The starting design is an antibody Fv directed at a DUF4649 domain-containing protein from Enterococcus, or possibly one domain of it.

Target: MMLEIHYSVAGAEEVKKYDKASDFVGAQYKEVPDLQDNYQVTKVLLDGKEIELDDKTIGGLFNYLNK

Starting design: VH: EVKLEESGGGLVQPGGSMKLSCAASGFTFSDYYMNWVRQSPEKGLEWVAEIGKSIFPDAIYYAESVKERFTILRDDSKSSVYLQMNSLRAEDTGIYYCSRVDQRGNRRGSPIMDVWGAGTTVTVSS VL: DIQMTQSPTSLSASVGETVTITCRTSENIGKWLTWYQQKQGKSPQVLVYNSNKLEDGVPSRFSGSGSGTQYSLKINSLQPEDFGTYYCQHYEIGSATFGGGTKLEIK

Backbone model:
């Protein structure tokens, strides 16, 4: 289940991809997470299908997937 | 009460196959990552495999020593996790535990293997 | 893969003594280290998580410390029920490594 995250840092658009959505969840548990919780999420794709978040932040995405 | 109960162990010849089962109760099974960990006198505790919660169907991970010989599976309708073991070797002998991973609630805390079963013994011998 | 070297492999001590068990890691794992106690014939039980947090119900004579690549479990004033085997562990989703264990025996 590939995860593709589009997010904004200081007005610049960035993209981060994970081969498995579970790998993102694991990366966010690290002492230094891959992505900061407060980064704004502009688009998220799971296996190419866009999902909608209530909380459009990396922290919101983590909570959405970790339910 | 949260419980895990392994079964399916026994004596098997080298090159043989065996399927272990772990029945879970007392929690929402589909929400949890599950693991198999084995123990032998020579190597102590050794992680074997992990399977992610039901919303992550491809979250399947193996120790290098068992990759391509073992298959971890879950069946949420039976609240069970399984370990299919093929091409068994003497070094696969040990007590096999299933364990649950506590990863809910605490975003800043490390996930841990918080609940373990009592284990089932696998003996690979001629 | 992370290698975890636990020392000593075995330890004899008397009731009332203080002992320290160490775990060294091949790379920095921060505070993500767990200590387990395993009594004969039982499955492992969490003692300490996040390197220094006591699991509920664990006596305060147990304490964990360390970060980075060096970690310790200290047991003050040993009791008869403390004898058994102790394991350190690093866990992350998709990977787990245990130390080789420390067998604690009564002298």
């Amino acid at each position: 289940m590939m995860l593709e995250i589009h997010y904004s840092v200081a007005g610049a658009e960035e993209v981060k991809k994970y081969d498995k959505a579970s790998d993102f969840v694991g990366a966010q548990y690290k002492e230094v997470p891959d992505l900061q919780d407060n980064y704004q999420v502009t688009k998220v794709l799971l296996d190419g299908k866009e999902i909608e978040l209530d909380d459009k932040t990396i922290g919101g995405l983590f909570n959405y997937l970790n339910k | 009460e949260v419980k895990l109960e392994e079964s399916g162990g026994g004596l098997v010849q080298p090159g043989g196959s065996m399927k272990l089962s772990c029945a879970a109760s007392g929690f929402t099974f589909s929400d949890y990552y599950m693991n198999w960990v084995r123990q032998s006198p020579e190597k102590g505790l050794e992680w074997v495999a992990e399977i992610g919660k039901s919303i992550f169907p491809d979250a399947i991970y193996y120790a290098e020593s068992v990759k391509e010989r073992f298959t971890i599976l879950r069946d949420d309708s039976k609240s069970s996790v399984y370990l299919q073991m093929n091409s068994l070797r003497a070094e696969d002998t040990g007590i096999y535990y299933c364990s649950r991973v506590d990863q809910r609630g605490n975003r800043r805390g490390s996930p841990i293997m918080d609940v373990w079963g009592a284990g089932t013994t696998v003996t690979v011998s001629s | 893969d992370i290698q975890m070297t636990q020392s000593p492999t075995s330890l004899s001590a008397s009731v009332g003594e203080t002992v320290t068990i160490t775990c060294r890691t091949s790379e920095n794992i921060g505070k993500w280290l767990t200590w387990y106690q395993q009594k004969q014939g039982k499955s492992p039980q969490v003692l300490v998580y996040n390197s220094n947090k006591l699991e509920d119900g664990v006596p305060s004579r147990f304490s964990g410390s360390g970060s980075g690549t060096q970690y310790s479990l200290k047991i003050n004033s040993l009791q008869p029920e403390d004898f058994g085997t102790y394991y350190c562990q690093h866990y992350e989703i998709g990977s787990a490594t245990f130390g080789g264990g420390t067998k604690l025996e009564i002298k």

Residues are numbered sequentially along each chain, and antibody residues are labelled heavy or light. Every structure, gain and loss described here is a computed estimate rather than a measurement.

In CDR-H2, heavy Phe56 lies against target Met1, Ala21, Ser22, Val25 and Leu65, while heavy Lys53 hydrogen-bonds to target Asn66. Heavy Asp58 and Tyr61 make polar contacts around target Lys20 and Asp23. CDR-H3 reaches target Tyr29, Asp37 and Phe62. Light Trp32 rests on target Lys30 and Glu31, and light Ile93 on target Val25, Gly26 and Tyr29.

The first candidate, heavy Tyr33→Gln in CDR-H1, is less likely to bind, by the model. The tyrosine hydrogen-bonds to target Ser22. Glutamine can also form hydrogen bonds, but may lack the reach and rigidity needed here, and the candidate finds no reliable pose. The starting sequence remains the working design.

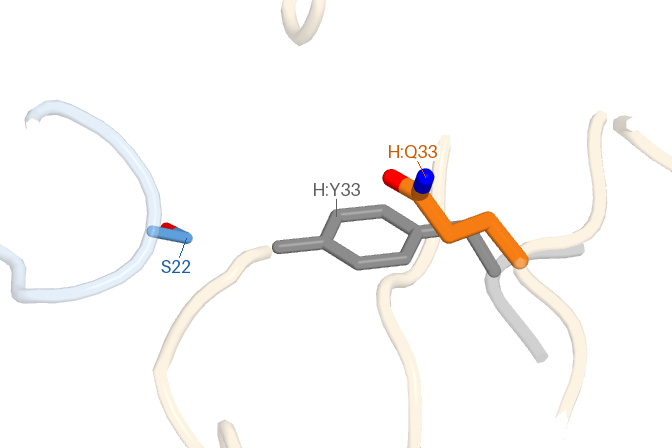
Heavy Tyr33→Gln beside target Ser22, with the old side chain gray, the new one orange and the target blue. Only one of the repeated predictions is pictured each time, with dashes for its possible hydrogen bonds; the text counts only contacts that most of the models share.

Heavy Gln103→Val and Asn106→Ser, made together in CDR-H3, are predicted to stabilize the complex greatly. Valine gives up the glutamine's hydrogen bonds to target Tyr29 and Asn66 but still packs against the Tyr29 ring, a natural partner for a nonpolar side chain. Heavy Asn106 only grazed that ring, and serine has no lasting contact.

The antibody also shifts. Heavy Ile55 and Phe56 now meet target Asn66, and heavy Asp58 replaces heavy Tyr33 in bonding to target Ser22. Heavy Phe56 leaves target Met1, and heavy Lys53 loses its bond to the Asn66 backbone. This new seating may explain the gain, which cannot be assigned to either mutation alone. Both enter the working design.

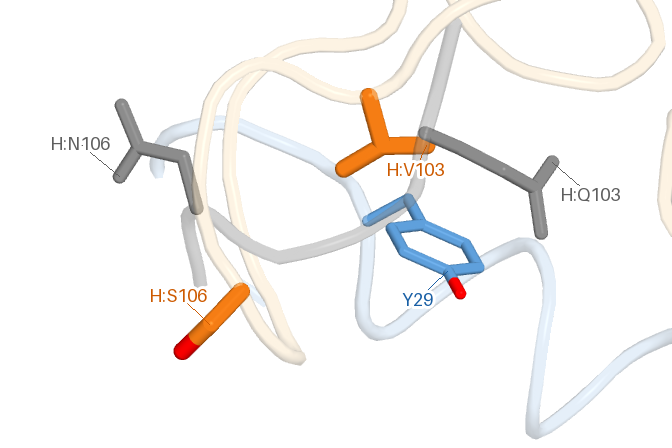
Heavy Gln103→Val and Asn106→Ser near target Tyr29, with the old antibody laid onto the new pose.

With light Glu92→Asp in CDR-L3, the candidate is expected to be a much weaker binder. Glutamate lies against target Lys30, whereas aspartate, with the same charge but one methylene fewer, holds no steady contact. Heavy Pro111 also leaves target Tyr29, while heavy Arg108 picks up target Pro33. Lost reach may contribute in this setting, and the glutamate stays.

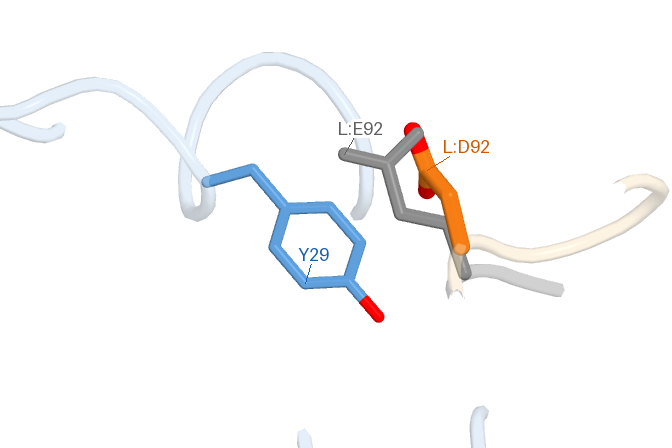
Light Glu92→Asp with target Tyr29, the old antibody laid onto the new pose.

Next door, light Ile93→Thr is predicted to destabilize the complex severely. Isoleucine covers target Gly26 and Tyr29, where the glycine's lack of a side chain leaves room to approach the helix closely. Threonine is smaller and more polar, so it probably fills this space poorly. No dependable pose emerges, and isoleucine is kept.

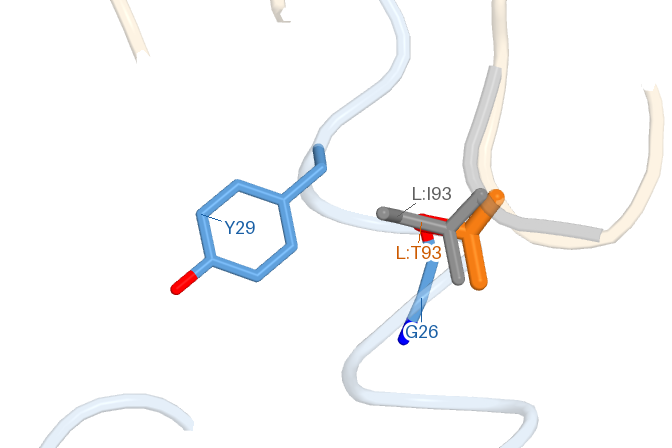
Light Ile93→Thr at target Gly26 and Tyr29, with the candidate laid onto the earlier pose.

Combining heavy Val103→Ala with Arg108→Lys makes binding less likely, by the model. Alanine trades packing on target Tyr29 for a backbone hydrogen bond to it. The arginine forms a salt bridge with target Asp37, bonds to the Gln28 backbone and lies against Gln28, Tyr29 and Phe62. Lysine keeps none of this, perhaps because it lacks the broad, flat guanidinium group. The pose shifts, restoring the bond from heavy Tyr33 to target Ser22 but losing that from heavy Asp58, along with the CDR-H2 packing on target Asn66. Either mutation could be responsible, and neither is retained.

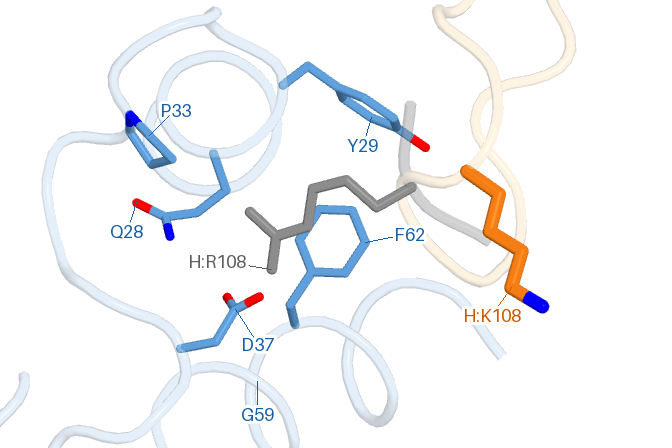
Heavy Arg108→Lys among target Gln28, Tyr29, Pro33, Asp37, Gly59 and Phe62.

Heavy Lys53→Arg together with Pro111→Leu gives an expected weaker binder. The lysine only brushes target Tyr29 and Asn66, while arginine bonds to the backbone of target Lys67. Leucine packs on Tyr29 as proline does. However, heavy Phe56 returns to target Met1 and Ala21, and CDR-H2 again loses its packing on Asn66 and its bond to Ser22. The added hydrogen bond apparently does not compensate, and the pair is set aside.

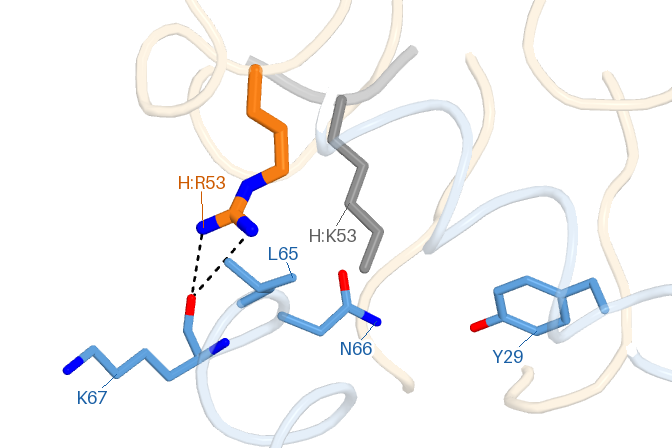
Heavy Lys53→Arg with target Tyr29, Leu65, Asn66 and Lys67.

After heavy Ala59→Ile, the model finds binding far less likely. Alanine barely reaches target Ser22, and isoleucine makes no stable contact, with the antibody adopting a different pose. A bulky, branched side chain may disturb the shape of CDR-H2, although the contacts do not establish this. Alanine stays.

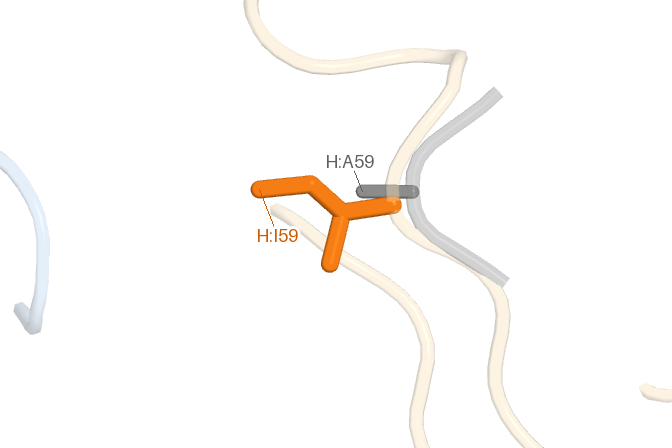
Heavy Ala59→Ile, with the old antibody laid onto the new pose and no target residue near enough to draw.

A large predicted destabilization follows heavy Phe56→Gly. The ring lies across target Ser22, Val25, Leu65 and Asn66, bridging two helical segments. Glycine presumably leaves this patch uncovered and loosens the loop. The candidate has no trustworthy pose and is dropped.

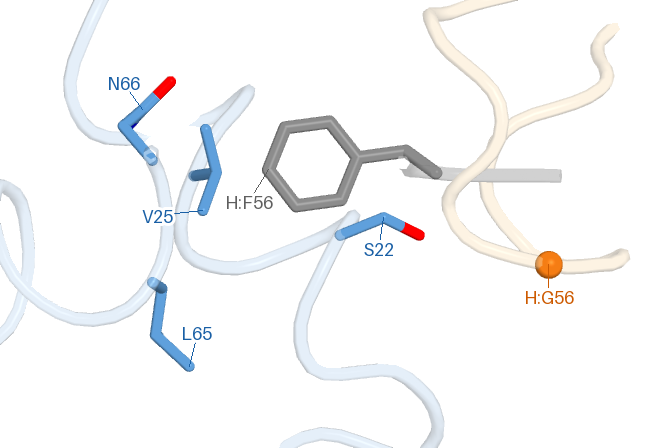
Heavy Phe56→Gly at target Ser22, Val25, Leu65 and Asn66, with the candidate laid onto the earlier pose.

The candidate carrying heavy Asp58→Asn and light Ile29→Leu is expected to bind much more weakly. The aspartate bonds to target Ser22 and the Met1 backbone, and both packs against target Lys20 and bonds to it through its own backbone. Asparagine removes a negative charge that plausibly suits this neighborhood. Light Ile29 only skims target Glu31. With no reliable pose, the two effects cannot be separated here, and both mutations are discarded.

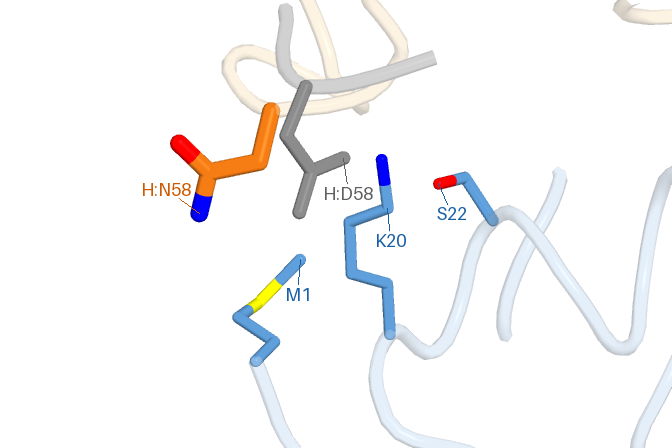
Heavy Asp58→Asn with target Met1, Lys20 and Ser22.

Heavy Phe56→His is predicted to stabilize the complex. Histidine still packs on target Ser22 and Val25, and replaces the packing on Leu65 and Asn66 with a hydrogen bond to the Leu65 backbone. A flat ring bearing polar nitrogens seems well matched to a patch that is only partly nonpolar. Although heavy Pro111 loses contact with target Tyr29, histidine joins the working design.

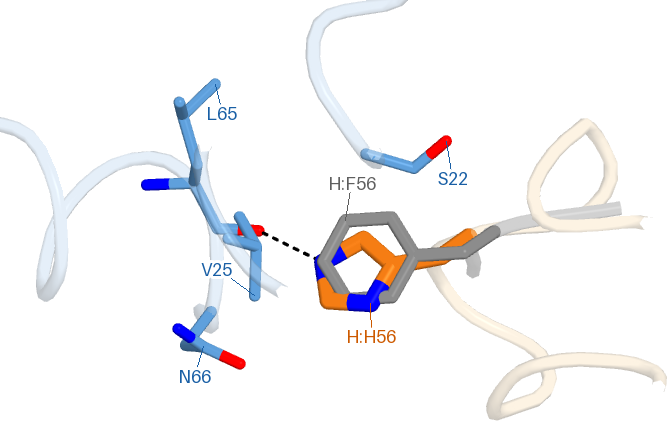
Heavy Phe56→His with target Ser22, Val25, Leu65 and Asn66.

On its own, light Ile29→Leu in CDR-L1 leaves predicted stability about the same. Both isomers merely graze target Glu31, and isoleucine is retained. This points to heavy Asp58→Asn as the cause of the earlier pair's loss, though the working design has since changed.

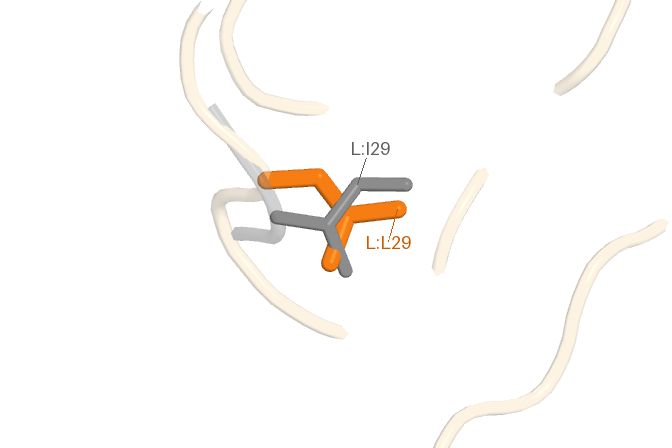
Light Ile29→Leu, with no target residue near enough to draw.

Heavy His56→Val yields a candidate far less likely to bind, by the model. Valine keeps the contact with target Ser22 but loses both the Val25 packing and the Leu65 hydrogen bond. Alongside the results for glycine and phenylalanine, this suggests that the position needs a ring's reach more than simple hydrophobicity. Histidine remains.

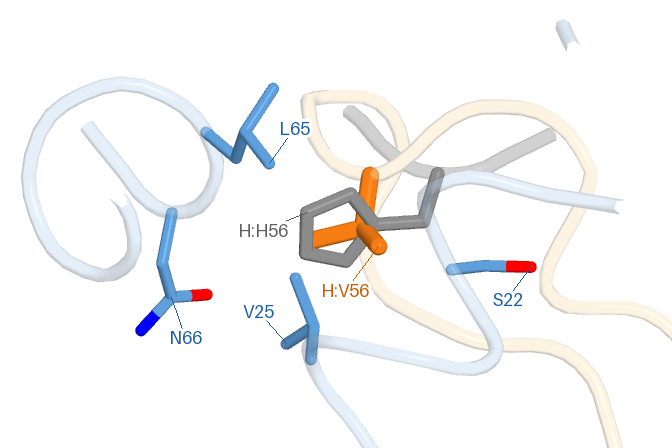
Heavy His56→Val with target Ser22, Val25, Leu65 and Asn66.

Expected binding strength is essentially unchanged by heavy Ile112→Thr. Neither side chain at this CDR-H3 position touches the target consistently, which may explain why the substitution is tolerated here but not at light position 93. It is not carried forward.

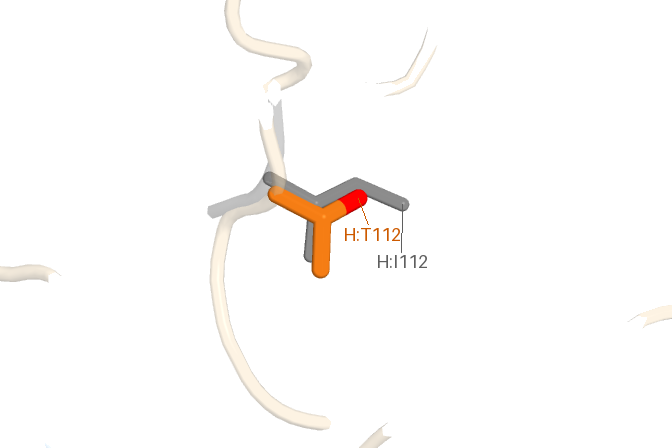
Heavy Ile112→Thr, with no target residue near enough to draw.

Heavy Arg107→Leu is predicted to destabilize the complex. Arginine forms a salt bridge with target Asp37, whereas the shorter, uncharged leucine just brushes target Asn63. Losing the charge pair is the likely cost, and arginine is kept.

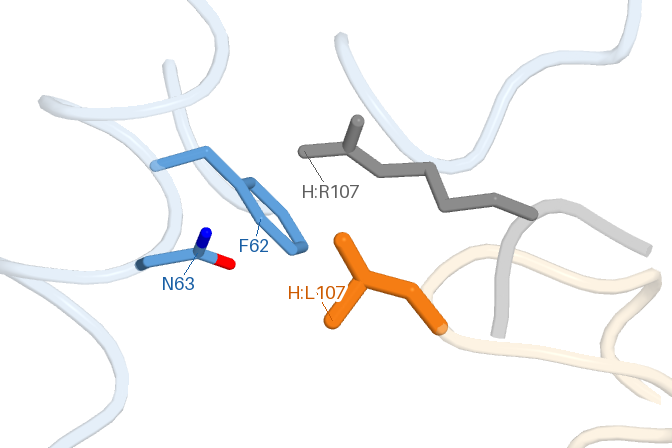
Heavy Arg107→Leu near target Phe62 and Asn63, with the old antibody laid onto the new pose.

Light Glu92→Asp, now made alongside heavy His56, is expected to give a stronger binder. This time aspartate preserves the glutamate's contact with target Lys30, keeping a negative charge near the lysine on a less flexible side chain. The contacts do not explain the gain. Only heavy position 56 distinguishes this candidate from the earlier aspartate one, so the effect appears to depend on a residue in the other chain. Aspartate is adopted.

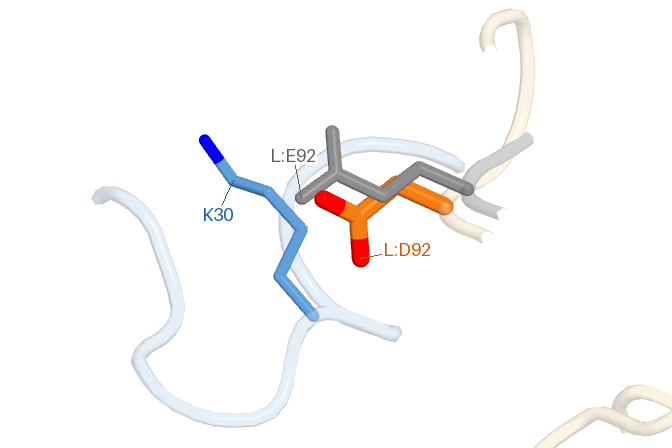
Light Glu92→Asp beside target Lys30.

This candidate is the best overall, combining heavy Gln103→Val, Asn106→Ser and Phe56→His with light Glu92→Asp. Its interface is confidently modelled, and it is far more likely to bind than the starting design, by the model.

Final design: VH: EVKLEESGGGLVQPGGSMKLSCAASGFTFSDYYMNWVRQSPEKGLEWVAEIGKSIHPDAIYYAESVKERFTILRDDSKSSVYLQMNSLRAEDTGIYYCSRVDVRGSRRGSPIMDVWGAGTTVTVSS VL: DIQMTQSPTSLSASVGETVTITCRTSENIGKWLTWYQQKQGKSPQVLVYNSNKLEDGVPSRFSGSGSGTQYSLKINSLQPEDFGTYYCQHYDIGSATFGGGTKLEIK

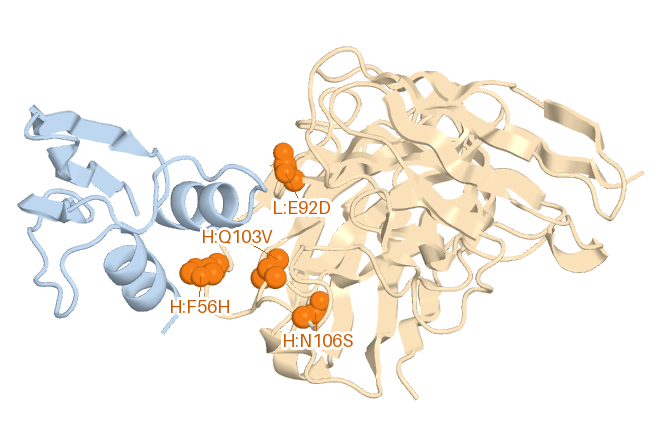
The final complex, with the target pale blue, the antibody pale orange and the mutated side chains as orange spheres.

Against this target, the predictions favor a ring at heavy 56, preferably histidine, covering target Ser22 and Val25 and bonding to the Leu65 backbone. Around it, they favor aspartate at heavy 58 for target Lys20 and Ser22, and a small residue at heavy 59. Heavy Lys53 and Ile55 meet target Asn66, and heavy Tyr61 bonds to target Asp23. Target Tyr29 is best served by nonpolar packing from light Ile93 and heavy Val103, the latter introduced with heavy Ser106. The target's Lys30–Glu31 loop is held by light Lys31, Trp32 and Asp92, with aspartate preferred only alongside heavy His56.

The predictions also favor keeping heavy Tyr33, Arg107 and, less certainly, Arg108, although none is among the final model's main contacts. They disfavor glycine or valine at heavy 56, bulk at heavy 59, threonine at light 93 and, probably, loss of the charge at heavy 58.